# Antibody mutations against a DUF6883 protein

The target is a DUF6883 domain-containing protein from Rhodospirillales.

Target sequence: MTLRLPNARQAIIEDNKIVLYLLSDTHPTGRAKASFFKRFGFGAEEWERLCQALLDHAGTGLIVTKAETKFGMKYIVEGELSCPDGRKPVLHAVWFVASGDNKPRLVTAYPVRRG

Starting antibody Fv, each chain numbered sequentially: VH: QVQLVQSGAEVKKPGSSVKVSCKASGGSIRNLVVSWVRQAPGQGLEWMGWIRPSRGLTNYAQKFQGRVIITADESSNTAYMELNSLKSEDTAVYYCAKDSDYSGSGYGLYNVIDLLIWGQGTMVTVSS VL: DIVLTQTPLSLPVSLGDQASISCRSSQSVLNYLDNEALHWYLQKPGQSPKLLIYKVSNRYSGVPDRFSGSGSGTDFTLKISRVEAEDLGVYFCSQEDFFDKITFGAGTKLELK

Modelled complex:
Amino acid sequence: MTLRLPNARQAIIEDNKIVLYLLSDTHPTGRAKASFFKRFGFGAEEWERLCQALLDHAGTGLIVTKAETKFGMKYIVEGELSCPDGRKPVLHAVWFVASGDNKPRLVTAYPVRRG
Amino acid sequence: QVQLVQSGAEVKKPGSSVKVSCKASGGSIRNLVVSWVRQAPGQGLEWMGWIRPSRGLTNYAQKFQGRVIITADESSNTAYMELNSLKSEDTAVYYCAKDSDYSGSGYGLYNVIDLLIWGQGTMVTVSS
Amino acid sequence: DIVLTQTPLSLPVSLGDQASISCRSSQSVLNYLDNEALHWYLQKPGQSPKLLIYKVSNRYSGVPDRFSGSGSGTDFTLKISRVEAEDLGVYFCSQEDFFDKITFGAGTKLELK
């Protein structure tokens, strides 16, 4: 069994990560991600649905990459995202656990591309 | 506040090793992140790796993996970069540089500036 | 590894000109802490590099406001609104990736015509 995200039940998603980045049509690097999530049925008015879907993804997905970095651990979790339109695209979510802390914090999320 | 002072220039033969020192003053090296960056004459900057002494962590650029060893000695407040199996292409100025202090301020944002304070550089010449 | 491509490699100017330097990354430069870890340094002849702009657009302490940075994603720009003699030298962009590895652009030499 591949490792799962440690302490996923205590994972934290900052509201602004969703509202001002992942669902923002104007964020320079986030707008392509917002287009993806909105195409699958997420909306800014119900932004908490994406928050909950990402937390569920964190609890069920598998770590595909981890790195010990200068100030903590970074993880990429891969798994299906349950979307409002019923589709389940495969998503990477990036999590950070600061040194001396045990709670993962969401950094970003994006659909898996096959090369 | 923290200043980085490096050891003097060195002339080396191919196949030998060099160990450049980087002494910190104005603060303990233990809590720093210290990188090594080199610059061949007339060329650009090339990151070699970093060390975080308080965590016992190093990270090396792929190009130098297996040839570079970065260490720190807290008692002398000094970081070191050792480059083995020298070639003429390793002729360069070698810099140490430190990041800014870690700050966790601002809504989950991590506020560190890479390579903020640089040492003066150490010329290493590799010639037959 | 993320590759940073700087253009132009040489930028001849007259004093008082506006200058613009591009840095393009092979992939997004977010360091996975929701920061664009894209920085600009100036290296004057015989000196160590010095930080000018950190995280795309933030001027470091003491850097004149004629310097500005902009961009996002993969395309970044450093602008100098009116070049002064002390601005001459080589400009480097840098980034830090997911694994905290650092790469530099090849540099842009700002020099008098």
């Amino acid at each position: 069994m591949t490792l799962r995200l440690p302490n996923a039940r205590q994972a934290i998603i900052e509201d602004n990560k969703i509202v001002l980045y992942l669902l923002s049509d104007t964020h320079p690097t986030g707008r392509a991600k917002a287009s993806f999530f909105k195409r699958f049925g997420f909306g800014a008015e119900e932004w908490e649905r994406l928050c909950q879907a990402l937390l569920d993804h964190a609890g069920t997905g598998l770590i595909v990459t981890k790195a010990e970095t200068k100030f903590g651990m970074k993880y990429i979790v891969e798994g299906e995202l349950s979307c409002p339109d019923g589709r389940k695209p495969v998503l990477h979510a990036v999590w950070f656990v600061a040194s001396g802390d045990n709670k993962p914090r969401l950094v970003t999320a994006y659909p898996v591309r096959r090369g | 506040q923290v200043q980085l002072v490096q050891s003097g220039a060195e002339v080396k033969k191919p196949g030998s090793s060099v160990k450049v020192s980087c002494k910190a003053s104005g603060g303990s090296i233990r809590n720093l992140v210290v990188s090594w960056v080199r610059q061949a004459p007339g060329q650009g900057l090339e990151w070699m790796g970093w060390i975080r002494p308080s965590r016992g962590l190093t990270n090396y650029a792929q190009k130098f993996q297996g040839r570079v060893i970065i260490t720190a000695d807290e008692s002398s407040n000094t970081a070191y970069m050792e480059l083995n199996s020298l070639k003429s292409e390793d002729t360069a100025v070698y810099y140490c540089a430190k990041d800014s202090d870690y700050s966790g301020s601002g809504y989950g944002l991590y506020n560190v500036i890479d390579l903020l304070i640089w040492g003066q550089g150490t010329m290493v010449t590799v010639s037959s | 590894d993320i590759v940073l491509t700087q253009t132009p490699l040489s930028l001849p100017v007259s004093l008082g000109d506006q200058a613009s330097i591009s840095c393009r990354s092979s992939q997004s430069v977010l360091n996975y802490l929701d920061n664009e870890a894209l920085h600009w340094y100036l290296q004057k002849p015989g000196q160590s590099p010095k930080l000018l702009i950190y995280k795309v657009s933030n001027r470091y302490s003491g850097v004149p406001d004629r310097f500005s940075g902009s961009g996002s994603g993969t395309d970044f720009t450093l602008k100098i609104s009116r070049v002064e003699a002390e601005d001459l030298g080589v400009y480097f962009c840098s980034q830090e990736d997911f694994f905290d590895k650092i790469t530099f652009g090849a540099g842009t030499k700002l020099e008098l015509k």

All structures and mutation effects described here come from computational prediction, not from measurement.

## Trial 1: heavy-chain D99N; light-chain F98L, D100T

Heavy-chain D99 forms a salt bridge with target K70. In light-chain CDR3, F98 lies against target T65, A67, K74 and I76, while D100 hydrogen-bonds to the K70 backbone and pairs with K74.

The predicted effect is strongly negative, and no reliable binding pose emerges. Removing acids that balance the target's lysines is a plausible cause, though the smaller leucine may contribute.

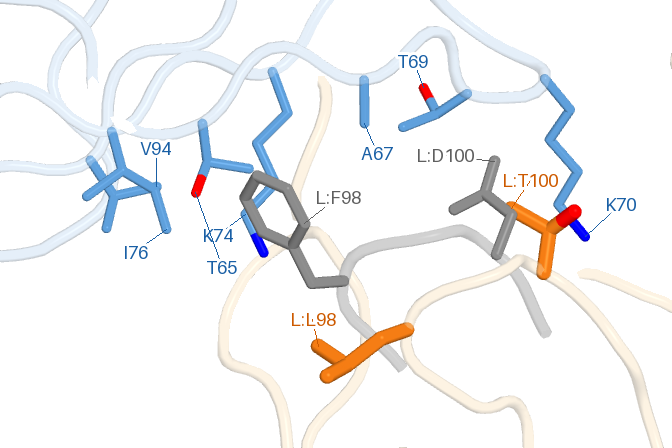
Light-chain F98L and D100T near target A67, K70, K74 and I76, with old side chains gray, new ones orange and target residues blue. Only one of the repeated predictions is pictured each time, with dashes for its possible hydrogen bonds; the text follows the consensus of the predictions, so the two can differ.

## Trial 2: heavy-chain R55L, V112M; light-chain Y32S

Heavy-chain R55 pairs with target E68, and V112 sits against target F71. Light-chain Y32 grazes target K74.

These mutations have a strongly negative predicted effect. The complex cannot be placed confidently, leaving the lost charge, the longer methionine and the missing ring all under suspicion.

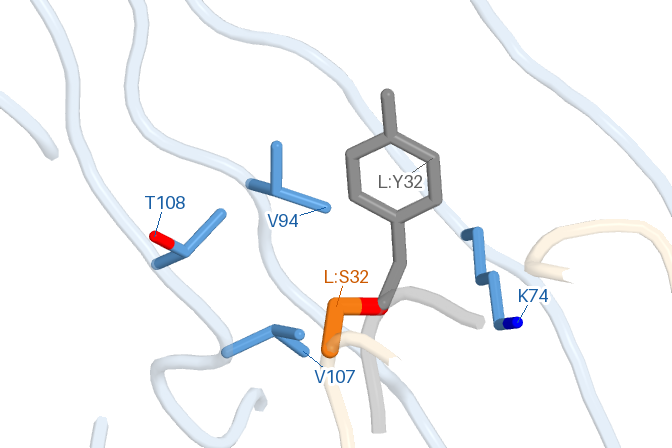
Light-chain Y32S with target K74, V94, V107 and T108.

## Trial 3: heavy-chain L57V, Y102Q; light-chain N31D, L33F

Heavy-chain L57 and Y102 touch target E68 and F71, respectively. Light-chain N31 has no consistent partner, and L33 brushes target V107.

Here the predicted effect is negative. V57 and Q102 keep their partners, while D31 and F33 only skim target V107 and K17. The antibody shifts, making some new contacts but separating light-chain F98 from target T65. These changes offer no clear explanation.

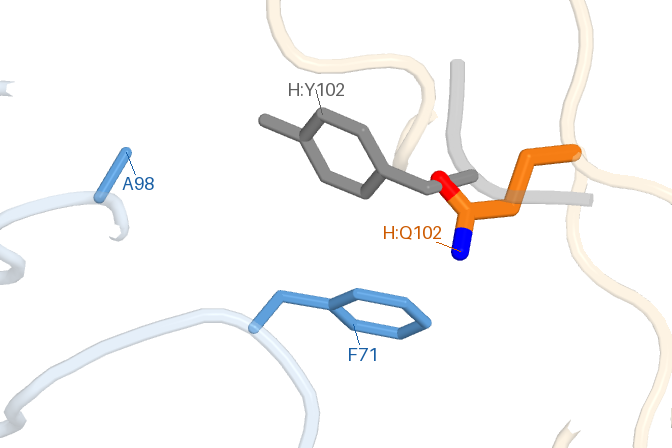
Heavy-chain Y102Q beside target F71 and A98.

## Trial 4: heavy-chain D99V, Y107G, L115G; light-chain D100P

Heavy-chain D99 and light-chain D100 engage target K70 and K74. In heavy-chain CDR3, Y107 grazes target E14, and L115 has no regular contact.

The predicted effect is sharply negative, with no dependable pose. Both acids disappear again, and proline and glycine may also disturb the loops' shapes.

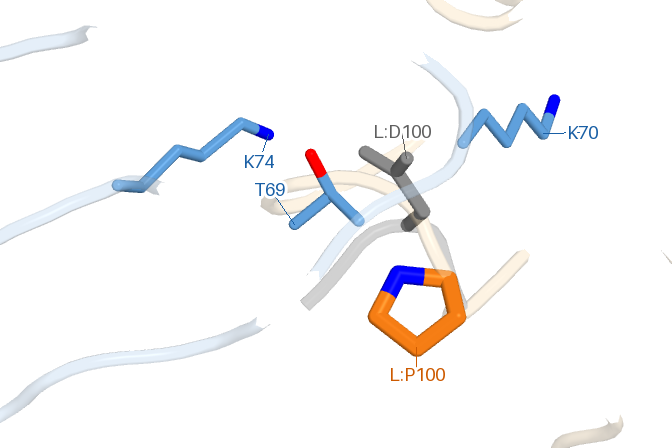
An overlay of light-chain D100P at target T69, K70 and K74.

## Trial 5: heavy-chain W50E; light-chain D100A

Heavy-chain W50 rests against target K70, whose backbone hydrogen-bonds to light-chain D100.

For this pair, the predicted effect is strongly negative and the pose is unresolved. Net charge is unchanged, which suggests that an acid elsewhere cannot make up for losing both the tryptophan's surface and the aspartate's polar bonds.

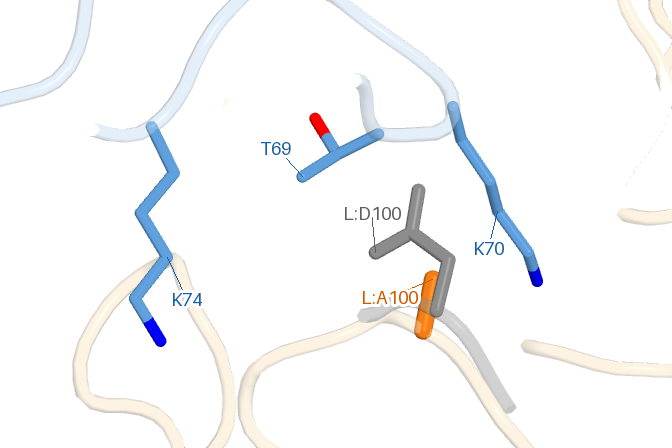
Light-chain D100A near target T69, K70 and K74.

## Trial 6: heavy-chain R55T; light-chain Y32P, F98L, F99L

Heavy-chain R55 pairs with target E68, and light-chain Y32 brushes target K74. Light-chain F98 and F99 cover the target's strand at T65 and A67.

The predicted effect comes out negative. T55 has no stable partner, and P32 grazes target V107. L98 touches target I76 and V94 but loses its backbone hydrogen bond to K74, while L99 makes only glancing contact. Leucines probably cover these strands less well than flat rings, although the lost salt bridge may also matter.

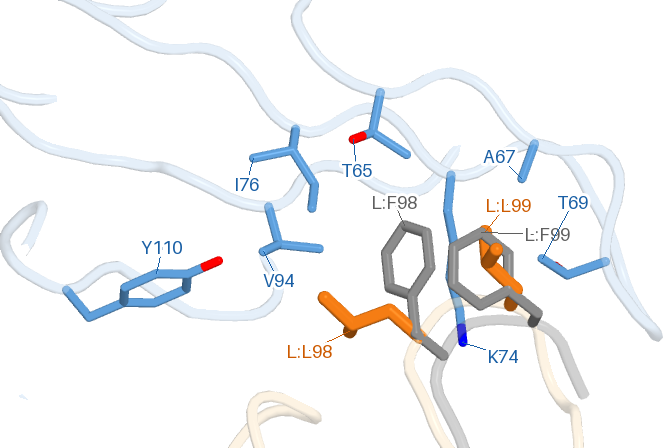
Light-chain F98L and F99L over target T65, A67, K74, I76 and V94.

## Trial 7: light-chain L33F, F98K

Light-chain L33 lightly touches target V107, while F98 spans target T65, A67, K74 and I76.

Together they have a negative predicted effect. The pose moves: F33 reaches target F96, but K98 merely grazes target K74. Light-chain F99 leaves its strand, and D100 loses its salt bridge. Replacing a hydrophobic ring with a positive charge beside K74 likely unsettles this loop.

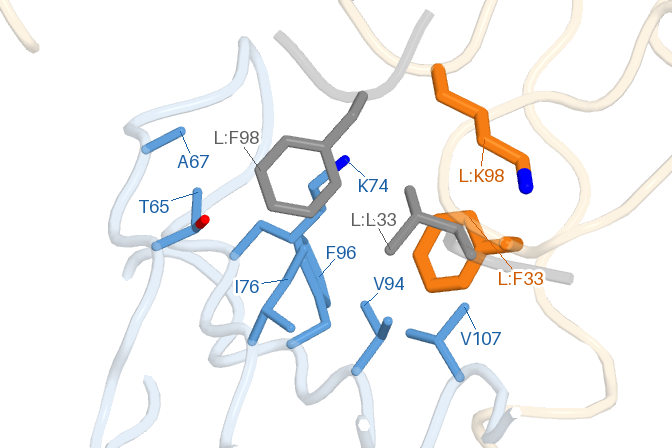
Light-chain F98K and L33F with target K74, I76, F96 and V107.

## Trial 8: heavy-chain R52D; light-chain D34S, F98G, D100F

Heavy-chain R52 and light-chain D100 hydrogen-bond to the backbone of target K70. Light-chain D34 pairs with target K17, and F98 covers the strands around target K74.

The predicted effect is heavily negative, and no convincing pose remains. Every mutation removes an interacting side chain, so none can be singled out.

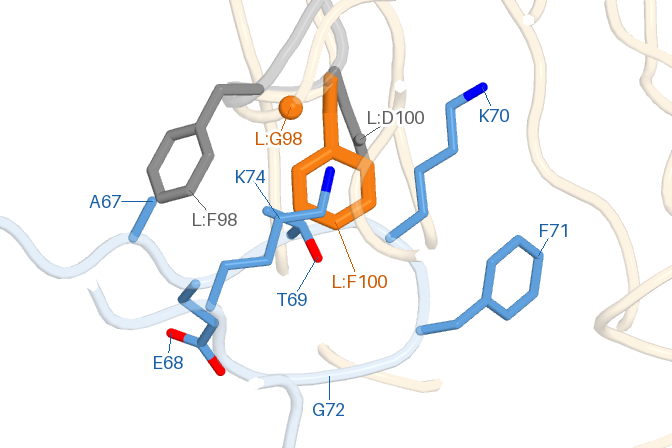
An overlay of light-chain F98G and D100F near target A67, K70 and K74.

## Trial 9: heavy-chain L109Y; light-chain E36Q

Heavy-chain L109, in CDR3, has no consistent target contact. Light-chain E36 rests against target T29.

The predicted effect is positive, and this variant replaces the starting design as the current lead. Y109 reaches target F71 and F96, while Q36 keeps the T29 contact. Heavy-chain Y107 also settles against target E14 and R105. Added aromatic packing is a likely reason, though neutralizing E36 could help too.

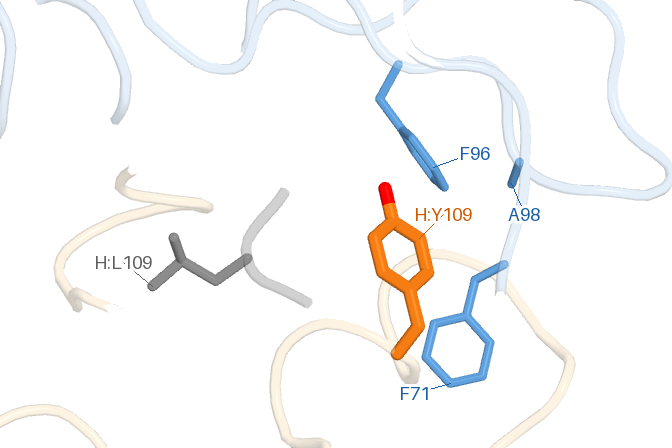
An overlay of heavy-chain L109Y beside target F71, F96 and A98.

## Trial 10: heavy-chain Y107G, V112T; light-chain D97L

In the current lead, heavy-chain Y107 lies against target E14 and R105, and V112 against target F71. Light-chain D97 grazes target K74.

A strongly negative predicted effect follows, without a trustworthy pose. Losing the ring, putting a hydroxyl near F71 and removing an acid near K74 could each contribute.

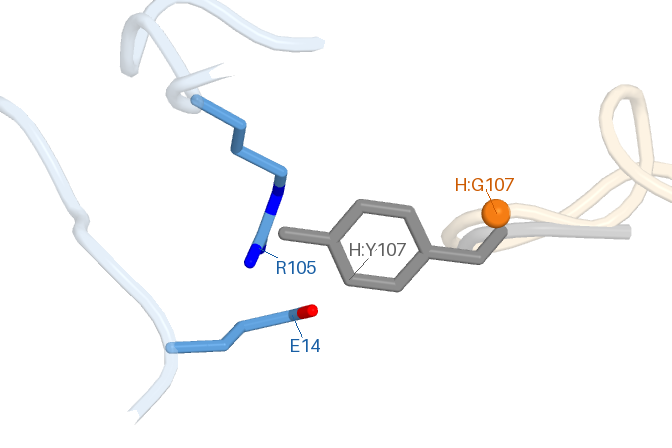
An overlay of heavy-chain Y107G at target E14 and R105.

## Trial 11: heavy-chain Y102P, G106S; light-chain N31D, Y32W

Heavy-chain Y102 touches target F71, and light-chain N31 brushes target T108. Heavy-chain G106 and light-chain Y32 lack steady partners.

This set has a positive predicted effect and becomes the current lead. D31 hydrogen-bonds to target Y21 and T29, whose hydroxyls suit a carboxylate. W32 lies against target K74, F96 and V107. P102 retains F71, and S106 grazes target E14. Heavy-chain Y110 takes over F71 and F96 from Y109.

A better-seated light-chain CDR1 may explain the gain. N31D made no such bonds in trial 3, so its value seems to depend on its neighbors.

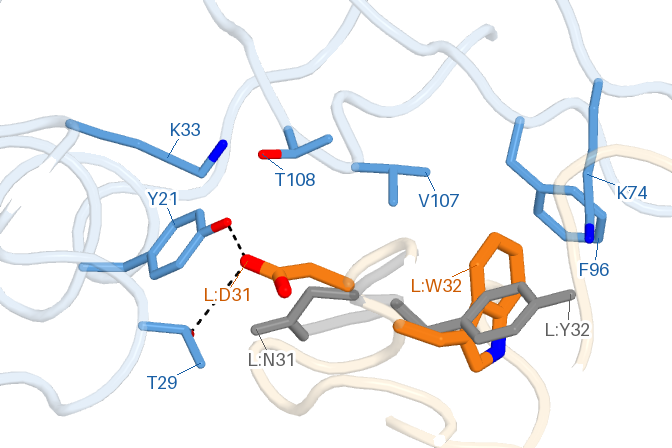
Light-chain N31D and Y32W among target Y21, T29, K74, F96 and V107.

## Trial 12: heavy-chain Y107F; light-chain W32Y, N35G

Heavy-chain Y107 touches target E14 and makes a backbone hydrogen bond to R105. Light-chain W32 contacts target K74, F96 and V107, while N35 has no regular partner.

The predicted effect is positive, so all three mutations enter the current lead. F107 keeps E14, and the restored Y32 hydrogen-bonds to K74 while touching V107. Light-chain D31 gains a salt bridge with target K33, although D34 loses its own with target K17. G35 has no steady contact, but its flexibility may let the loop settle differently.

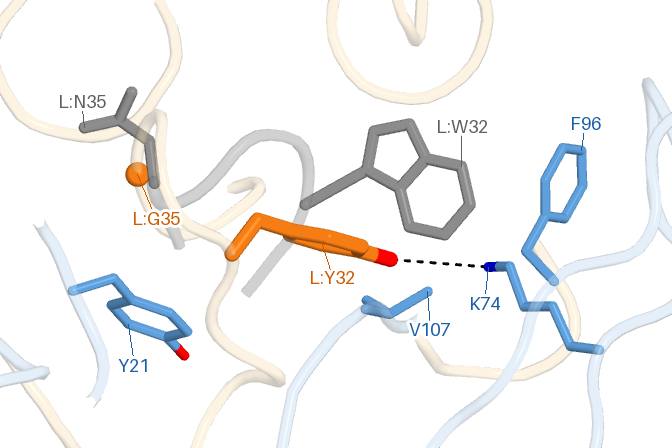
Light-chain W32Y and N35G near target Y21, K74, F96 and V107.

## Trial 13: light-chain D97E, F99Y, D100P

Light-chain D97 brushes target K74, F99 covers target T65 and A67, and D100 engages target K70 and K74.

The predicted effect is strongly negative, leaving the pose uncertain. D100P is the likeliest cause, since the other substitutions are conservative and proline lacks both the charge and a backbone NH.

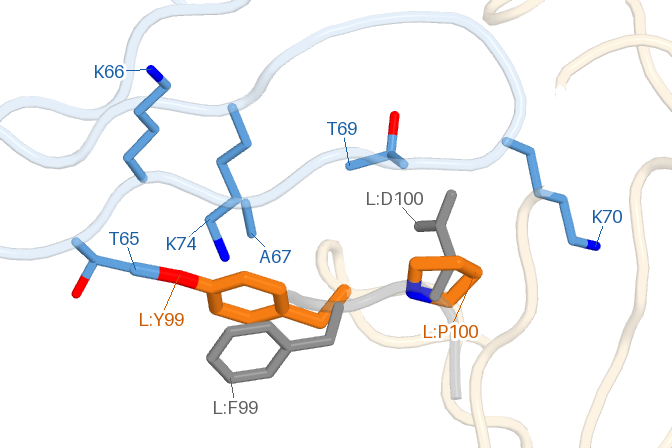
Light-chain F99Y and D100P along target T65, A67, K70 and K74.

## Trial 14: heavy-chain V33K, D99R, V112A; light-chain D31E

Heavy-chain V33, D99 and V112 surround the target's K70–F71 loop. Light-chain D31 bonds with target Y21, T29 and K33.

In combination, their predicted effect is severely negative, with no credible pose. New positive charges probably repel K70, obscuring any effect of the shorter A112 or longer E31.

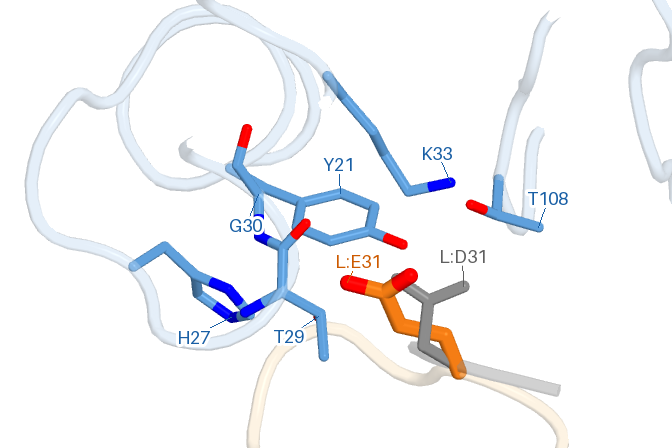
An overlay of light-chain D31E near target Y21, T29 and K33.

## Trial 15: heavy-chain F107H, Y110P; light-chain D100N, I102R

Heavy-chain F107 touches target E14, and Y110 touches target F96 and V107. Light-chain D100 engages target K70 and K74, while I102 grazes K70.

The predicted effect is negative. H107 makes backbone hydrogen bonds to target E14 and K17, and P110 contacts F71 and F96. N100 preserves the hydrogen bond to K70, perhaps explaining why a pose survives, but cannot form the K74 salt bridge. R102 puts positive charge beside K70, and heavy-chain D114 loses its salt bridge there. Poorer charge matching likely outweighs the gains.

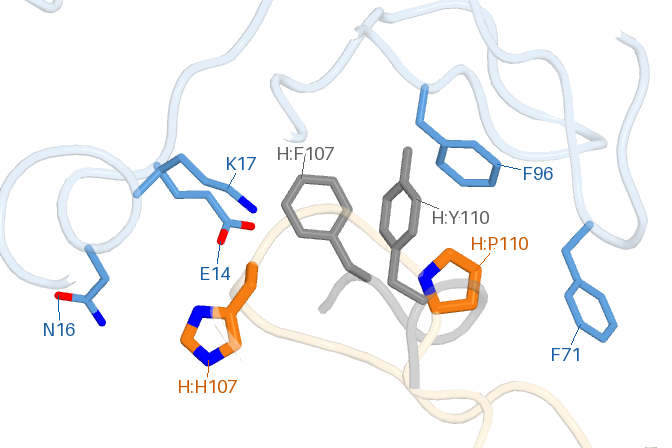
An overlay of heavy-chain F107H and Y110P with target E14, K17, F71 and F96.

## The resulting design

The best design comes from trial 12, with a confidently modelled interface and a large predicted improvement over the start. It carries heavy-chain Y102P, G106S, Y107F and L109Y, plus light-chain N31D, N35G and E36Q.

Final sequence: VH: QVQLVQSGAEVKKPGSSVKVSCKASGGSIRNLVVSWVRQAPGQGLEWMGWIRPSRGLTNYAQKFQGRVIITADESSNTAYMELNSLKSEDTAVYYCAKDSDPSGSSFGYYNVIDLLIWGQGTMVTVSS VL: DIVLTQTPLSLPVSLGDQASISCRSSQSVLDYLDGQALHWYLQKPGQSPKLLIYKVSNRYSGVPDRFSGSGSGTDFTLKISRVEAEDLGVYFCSQEDFFDKITFGAGTKLELK

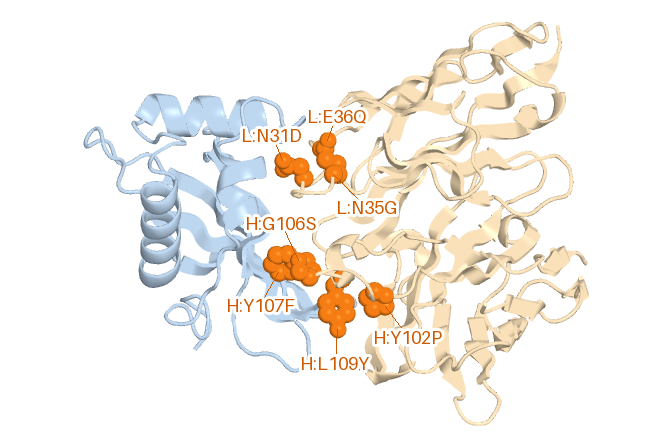
The final complex, with the target pale blue, the antibody pale orange and side chains that differ from the start as orange spheres.

## What this target wants

The predictions favor acids around target K70 and K74: heavy-chain D99 and D114, and light-chain E96 and D100. Every variant replacing heavy-chain D99 or light-chain D100 fares worse, although no mutation is tested alone.

They also favor hydrophobic cover. Heavy-chain V33 and W50 flank target K70, V112 meets F71, and Y109 and Y110 cover the F71, F96 and V107 patch. Light-chain F98 and F99 supply rings for the strand at target T65 and A67. In light-chain CDR1, a short acid at position 31 suits target Y21, T29 and K33, with an aromatic at position 32 reaching K74 and V107.

The predictions argue against adding positive charge near target K70 or K74, shrinking the light-chain CDR3 rings, or giving up the aspartate at light-chain position 100.